Mutating a minibinder against a fungal BTB domain-containing protein

The starting design is a 94-residue minibinder that lays three strands across a largely helical, hydrophobic face of its target, with two helices along one edge. The target is a BTB domain-containing protein from Sordariomyceta, possibly just one domain of it.

Target: MTNATVSQILDIVPDGDIILVVGPDKTKLRVKSMLLMAASKPFLAMLRLNWKEGHDMQQQNGPHEVSLPDDNATAMEIICAVIHFQNDKIPQTLPASDVLAVALAADKYDFLNAI

Starting binder: SDELDELIEESKELKEALKKNPKLRKKVEKALEEAEEEAGEEGEVDLDDYLPEAVIEVDQENNRLNGYIYMTKPGGEPVEVISISIVGRSALLN

Co-folded model of the target and the binder:
Amino acid sequence: MTNATVSQILDIVPDGDIILVVGPDKTKLRVKSMLLMAASKPFLAMLRLNWKEGHDMQQQNGPHEVSLPDDNATAMEIICAVIHFQNDKIPQTLPASDVLAVALAADKYDFLNAI
Amino acid sequence: SDELDELIEESKELKEALKKNPKLRKKVEKALEEAEEEAGEEGEVDLDDYLPEAVIEVDQENNRLNGYIYMTKPGGEPVEVISISIVGRSALLN
Repeated sequence: MTNATVSQILDIVPDGDIILVVGPDKTKLRVKSMLLMAASKPFLAMLRLNWKEGHDMQQQNGPHEVSLPDDNATAMEIICAVIHFQNDKIPQTLPASDVLAVALAADKYDFLNAI
Repeated sequence: SDELDELIEESKELKEALKKNPKLRKKVEKALEEAEEEAGEEGEVDLDDYLPEAVIEVDQENNRLNGYIYMTKPGGEPVEVISISIVGRSALLN
């Protein structure tokens, strides 16, 4: 749990513009904010507020980090893989607790409205 | 066996997660209560009587993930208790 061991970023897509920092282990996922905003009204609301003044993110060195400390990292990784068309990164089987975790995250962030 | 130990661990993990998520726990219990009523049984549902099984389906052509949790009581039919569908979208919106 040292800073050196948690600096690894999982690229959902390599050209992502934000980093999600998820759960107690601070798992870092590189993603495209536009795809999250298109798939999730809560992310749309969350991420547009970060740009309402217009300039602070552009002054930082590197992609903007978004902290999601109460979310399940495995669930978010799977959902983000789907949203970014990276379905080959999803395991073919999951334990029931992980499917439940995906369901909880999808409900929290309203990904199910994408039906 | 190792397979049985894995199923027991998965069942404990699911039940612990449901305790932390009362809305989903109620949804699971309602689905099981309805299945028991159709079988002519009465009484409170006890999640310890059931074994969970999870199934996922990835449709790469349509960029869709479907996930299901079934719970099965010995001698009974599997009951679908959770169903999700997540679809990737183009960035054309908003």

All structures and binding effects here are model predictions, not experimental findings. Mutations are always in the binder, and the residues they contact are always the target's. Each variant is built on and compared with the current lead, initially the starting design.

The first variant is E13Y/D59E/R64W. Glu13 hydrogen-bonds to the target's Ser97, Asp59 grazes Asn87, and Arg64 has no stable partner. The result is a predicted loss. No reliable bound arrangement emerges, so the cause cannot be traced.

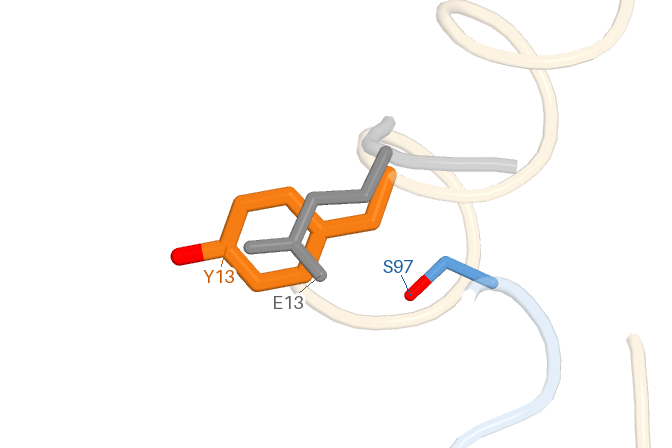
E13Y beside Ser97, with the old side chain gray, the new one orange and target residues blue. Only one of the repeated predictions is pictured each time, with dashes for its possible hydrogen bonds; a bond that most other predictions lack is treated as absent in the text.

In A54Y/Q60E, the binder's Ala54 starts against Ala96 and Val99, and its Gln60 against Asn87. The predicted loss is large, and the complex cannot be placed with confidence. Tyrosine may be too bulky for a spot that alanine fills.

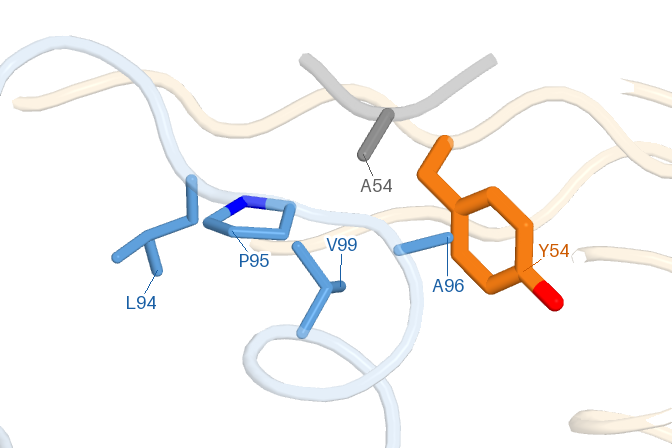
A54Y with the target's Leu94, Pro95, Ala96 and Val99.

I56W/I69L/S85M changes all three strands. Ile56 lies along the target's Gln92 to Leu94 loop, Ile69 meets Val99 and Leu100, and Ser85 brushes Leu112. It is predicted to bind worse. Trp56 adds contacts, including Ile78, Val102 and a hydrogen bond to the Pro91 backbone, but Leu69 shifts to Ala96 and the binder's Asn63 loses its hydrogen bond to Asn87. The bigger ring may disturb how the sheet sits.

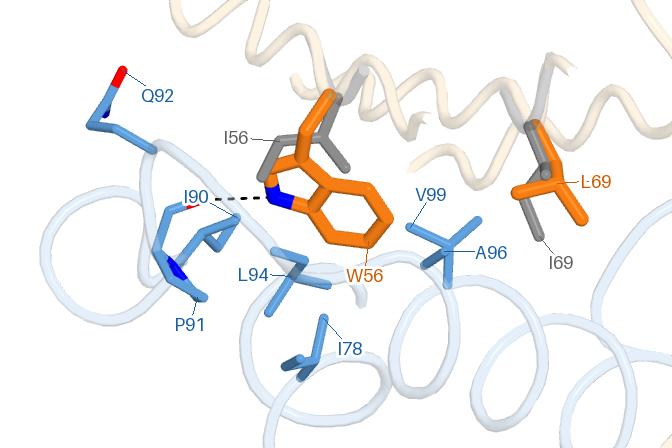
I56W and I69L near the target's Ile78, Pro91, Leu94, Ala96 and Val99.

Next is N63V/I86V/R89F. Asn63 touches Phe85 and hydrogen-bonds to Asn87, Ile86 rests on Ile79 and Val82, and Arg89 hydrogen-bonds to the Ala114 backbone. This gives a predicted loss. Both hydrogen bonds disappear and Val86 no longer reaches Ile79, which probably outweighs Phe89 finding Ala38 and Ala39.

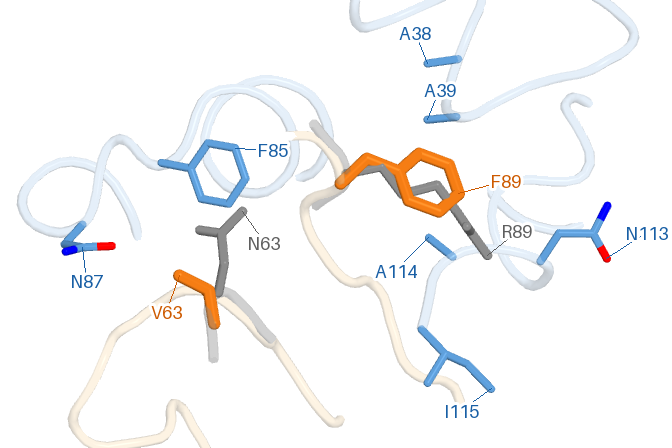
R89F and N63V with the target's Ala38, Ala39, Phe85, Asn87 and Ala114.

L24R/L93F replaces Leu24, which leans on the target's Leu104 from the second helix, and Leu93, a loop residue without a lasting contact. A large predicted gain makes this the current lead. Arg24 lies against Leu100 and forms a salt bridge with Asp107, while Phe93 reaches Met34 and Ala38. Arginine plausibly suits a hydrophobic patch with an acidic rim, though either mutation could drive the gain.

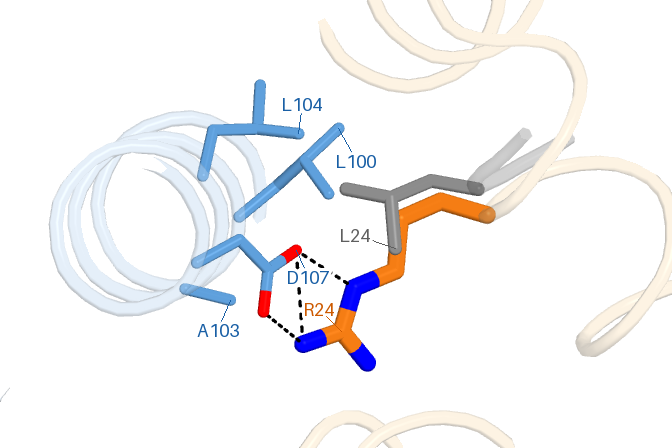
L24R with the target's Leu100, Leu104 and Asp107.

In Q60M/L65I/L92F, Gln60 now only skims Asn87, Leu65 sits against Val82, and Leu92 has no regular partner. The variant is predicted to bind worse. Met60 touches Asn87 and Asp88, Ile65 adds Ile90, and Phe92 finds nothing, while the binder's Val58 leaves Asn87. Methionine may be a poor match for such polar neighbors.

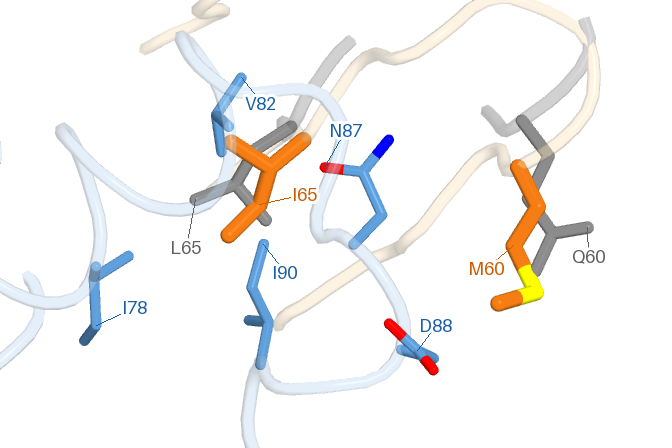
L65I and Q60M near the target's Val82, Asn87, Asp88 and Ile90.

I56L/N63Y/S85Y alters Ile56 on the target's Gln92 to Leu94 loop, the unengaged Ser85, and Asn63, which here touches Phe85 and hydrogen-bonds to the Val82 backbone. A predicted loss follows. Leu56 keeps the same partners and Tyr85 reaches Asn113, but Tyr63 drops the hydrogen bond, as does the binder's Glu13 with Ser97. Those polar losses are a possible cause.

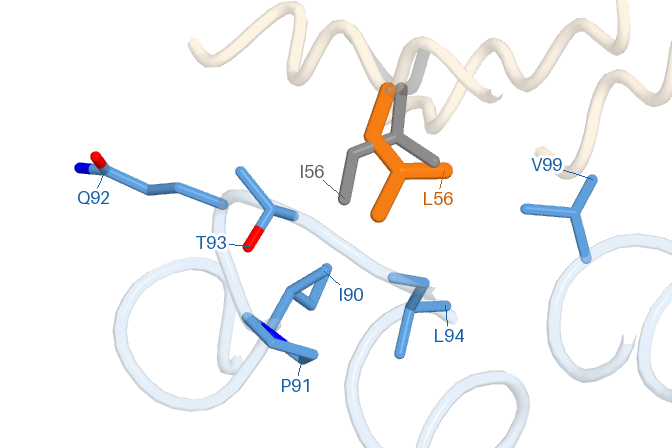
I56L along the target's Gln92, Thr93 and Leu94.

A54M/L65V enlarges Ala54, next to the target's Ala96 and Val99, and shortens Leu65, next to Val82. It is predicted to bind far worse, with no dependable placement of the binder. Crowding at position 54 is again plausible, although Val65 could also leave a gap.

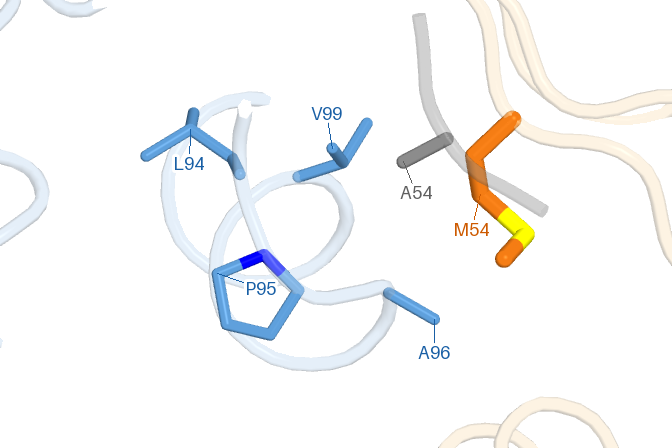
A54M with the target's Pro95, Ala96 and Val99.

I69V/I84V trims Ile69, which covers Ala96, Val99 and Leu100, and Ile84, which covers Val102 and Ala103. The pair brings a predicted gain and becomes the current lead. Val69 gives up Leu100 and Val84 keeps its partners, while the binder's Glu13 and Val58 lose Ser97 and Asn87. These contacts do not explain the gain; perhaps valines let the sheet settle more comfortably against the target helix.

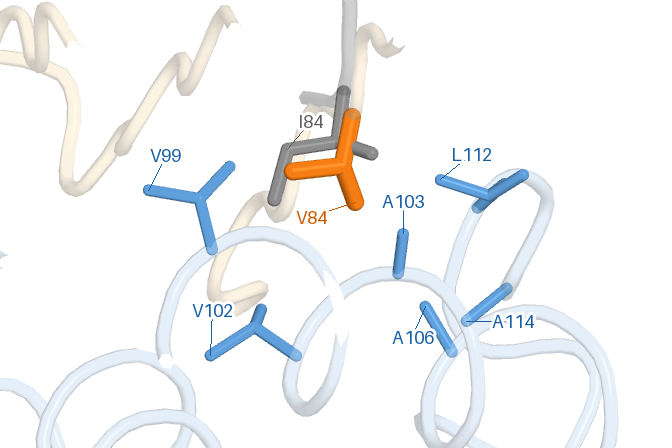
I84V facing the target's Val99, Val102, Ala103 and Ala106.

S85Q/I86A changes Ser85, just within reach of Leu112, and Ile86, seated on Ile79 and Val82. The prediction is a loss. Gln85 makes only glancing contacts and Ala86 hardly reaches the old partners, probably leaving a hydrophobic hollow underfilled.

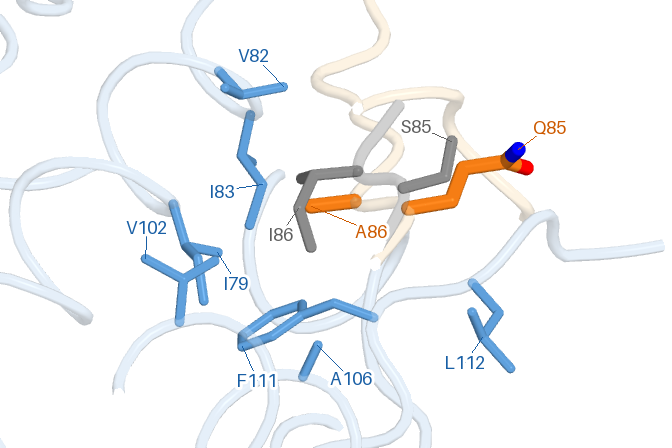
I86A and S85Q with the target's Ile79, Val82, Phe111 and Leu112.

N21K/I86E puts charges in place of Asn21, which touches Leu104, and Ile86, on Ile79 and Val82. This produces a large predicted loss. Lys21 keeps Leu104, but Glu86 abandons both partners and only skims Phe111, Leu112, Ala114 and Ile115. Burying a carboxylate among nonpolar side chains is costly, making it the likelier culprit.

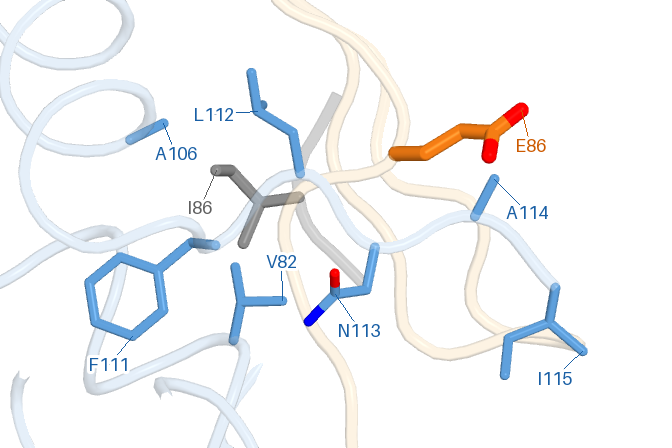
I86E near the target's Val82, Phe111, Leu112, Ala114 and Ile115.

In A17M/I86W/R89V, Ala17 initially brushes Leu100, Ile86 rests on Ile79 and Val82, and Arg89 lies against Ala114. Binding is predicted to be much worse. Met17 spreads over Ser97, Leu100 and Ala101, and Trp86 adds Ile83, Phe111 and Asn113, while Val89 loses Ala114. Despite its extra contacts, tryptophan may overfill the site.

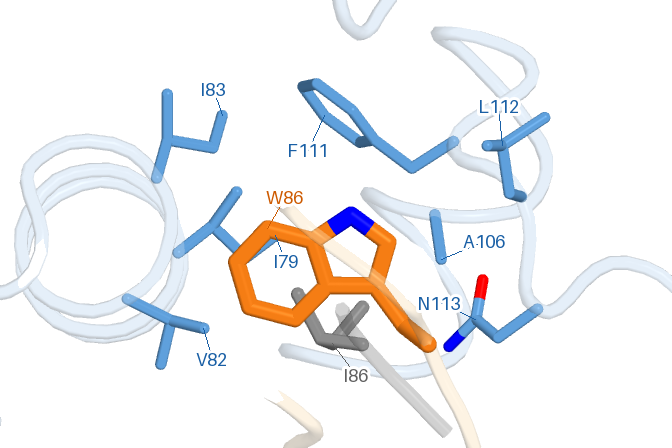
I86W among the target's Ile79, Val82, Ile83, Phe111 and Asn113.

L18W/R24K replaces two binder residues touching Leu100, with Arg24 also pairing with Asp107. The predicted loss is large. Trp18 gains no new partner, and Lys24 moves to Leu104 without making the salt bridge. Positive charge alone seems insufficient, though the tryptophan's bulk may share the blame.

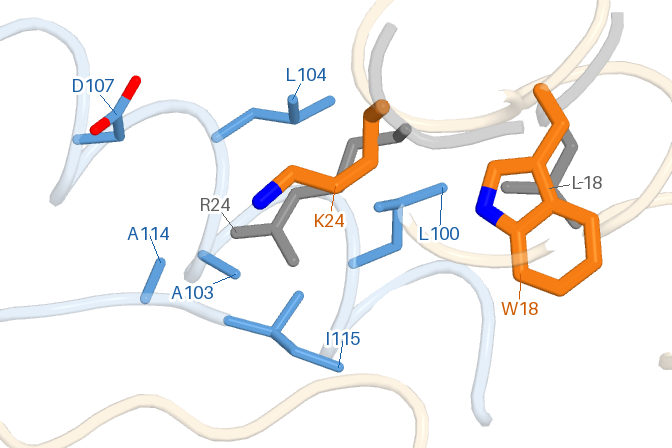
R24K and L18W with the target's Leu100, Leu104 and Asp107.

A17K/A54I/S90T changes Ala54, against Ala96, along with Ala17 and Ser90, which lightly touch Leu100 and Phe85 respectively. It is predicted to bind far worse, and its position on the target is uncertain. As with tyrosine and methionine, isoleucine may find too little room at position 54, although none was tested alone.

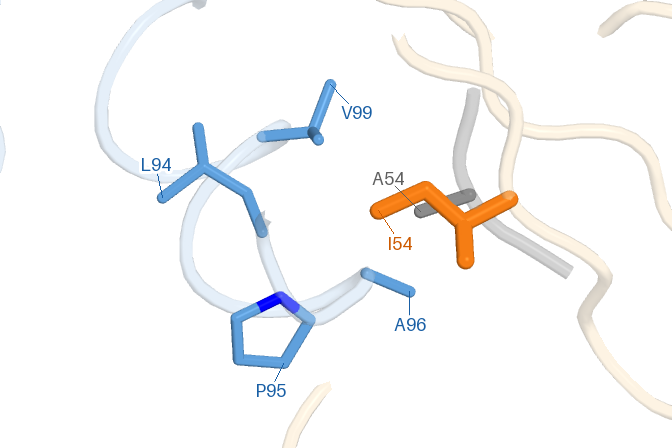
A54I beside the target's Leu94, Pro95, Ala96 and Val99.

E10N/N63L swaps Glu10, on the target's Pro95, and Asn63, on its Phe85. The outcome is a predicted loss. Both new residues keep those partners, so the contacts offer no clear explanation. Leucine does rule out the side-chain hydrogen bonds Asn63 made in earlier models.

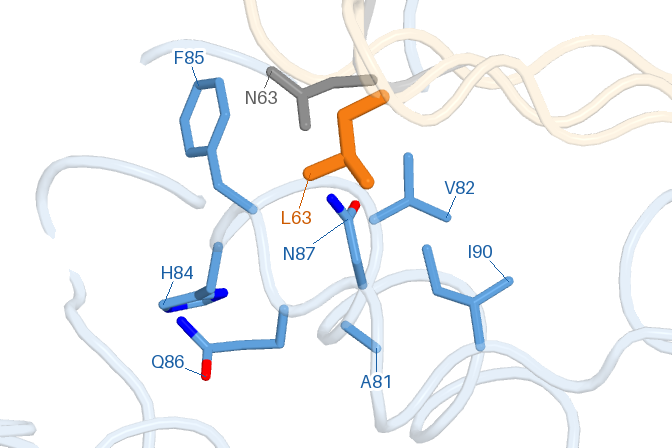
N63L with the target's Val82, Phe85 and Asn87.

In P52H/V84A, Pro52 sits at the fringe of Ala96 and Val84 faces Val102 and Ala103. This variant is predicted to bind worse. Both positions retain their partners, while the binder's Glu10 slips off Pro95. Alanine may fill position 84 less well, or removing proline may loosen the first strand.

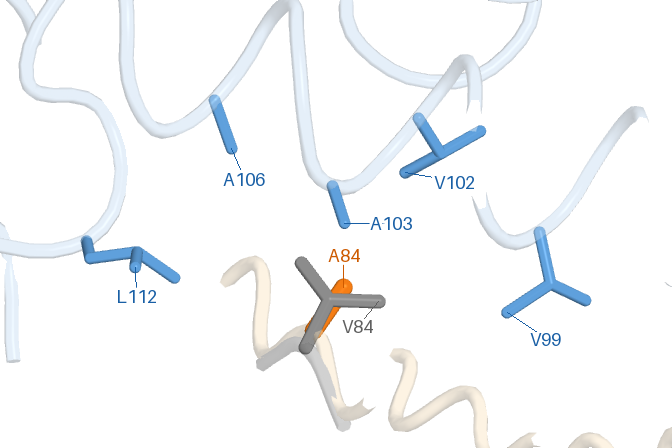
V84A opposite the target's Val102 and Ala103.

L14F/Q60D/G88F changes Leu14, on Ala96 and Leu100, Gln60, against Asn87, and Gly88, which only grazes Val82, Ile83 and Phe85. With a predicted gain, it becomes the current lead. Phe14 adds Ser97, Asp60 hydrogen-bonds to Asn87, and Phe88 nestles among Leu35, Ala38, Ala39, Ile83 and Phe85. The binder's Asn63 also regains its hydrogen bond to the Val82 backbone. Filling the nonpolar space beside glycine is an attractive explanation, but all three mutations may contribute.

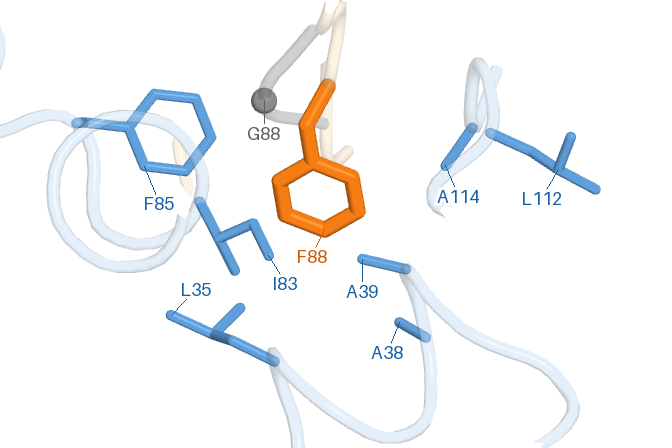
G88F among the target's Leu35, Ala38, Ala39, Ile83 and Phe85.

N21W/Y68M/V84M replaces Asn21 on Leu104, Tyr68 at the edge of Val99, and Val84 on Val102 and Ala103. A large predicted loss results. The new residues keep the same partners, but the binder's Ile56 loses Gln92 and its Ile86 loses Val82. A longer side chain at position 84 may prop the sheet away from the target.

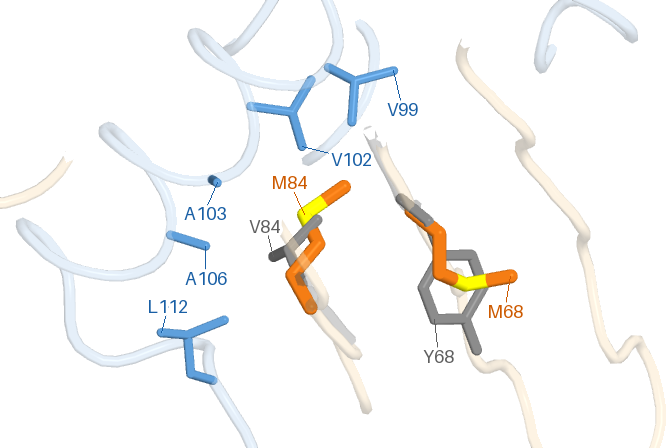
V84M and Y68M with the target's Val99, Val102 and Ala103.

The best design overall carries L14F/L24R/Q60D/I69V/I84V/G88F/L93F. It is predicted to bind far better than the start, and its interface is modelled with confidence.

Final binder: SDELDELIEESKEFKEALKKNPKRRKKVEKALEEAEEEAGEEGEVDLDDYLPEAVIEVDDENNRLNGYVYMTKPGGEPVEVISVSIVFRSALFN

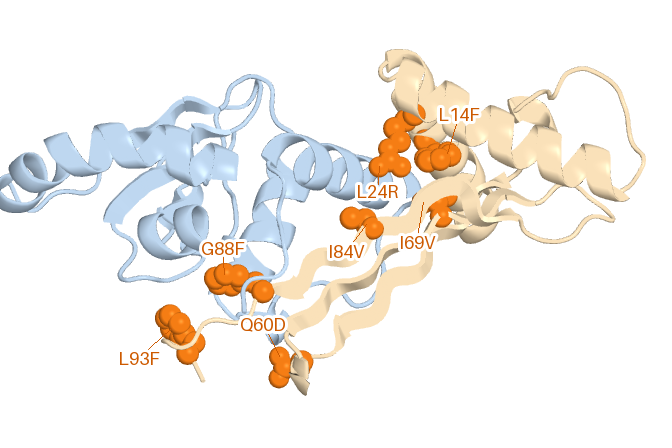
The final complex, with the target pale blue, the binder pale orange and side chains that differ from the start as orange spheres.

The predictions favor a closely fitted hydrophobic center, bearing in mind that every mutation came in a group. The target's helix from Ala96 to Ala103 seems to want compact binder residues: alanine at 54 and valine at 69 and 84. Binder Ile56 suits the Gln92 to Leu94 loop, Leu65 suits Val82, and Ile86 suits Ile79 and Val82. Aromatic rings fit further out, with binder Phe14 over Leu100, and Phe88 and Phe93 by Leu35 and Phe85.

At the rim, the predictions favor binder Arg24 paired with Asp107, Asp60 hydrogen-bonded to Asn87, and Asn63 hydrogen-bonded to Asn87 and the Val82 backbone. They argue against enlarging position 54, going as small as alanine or as long as methionine at 84, making 86 smaller, bulkier or charged, and trading the hydrogen-bonding groups at 60 and 63 for hydrophobic bulk.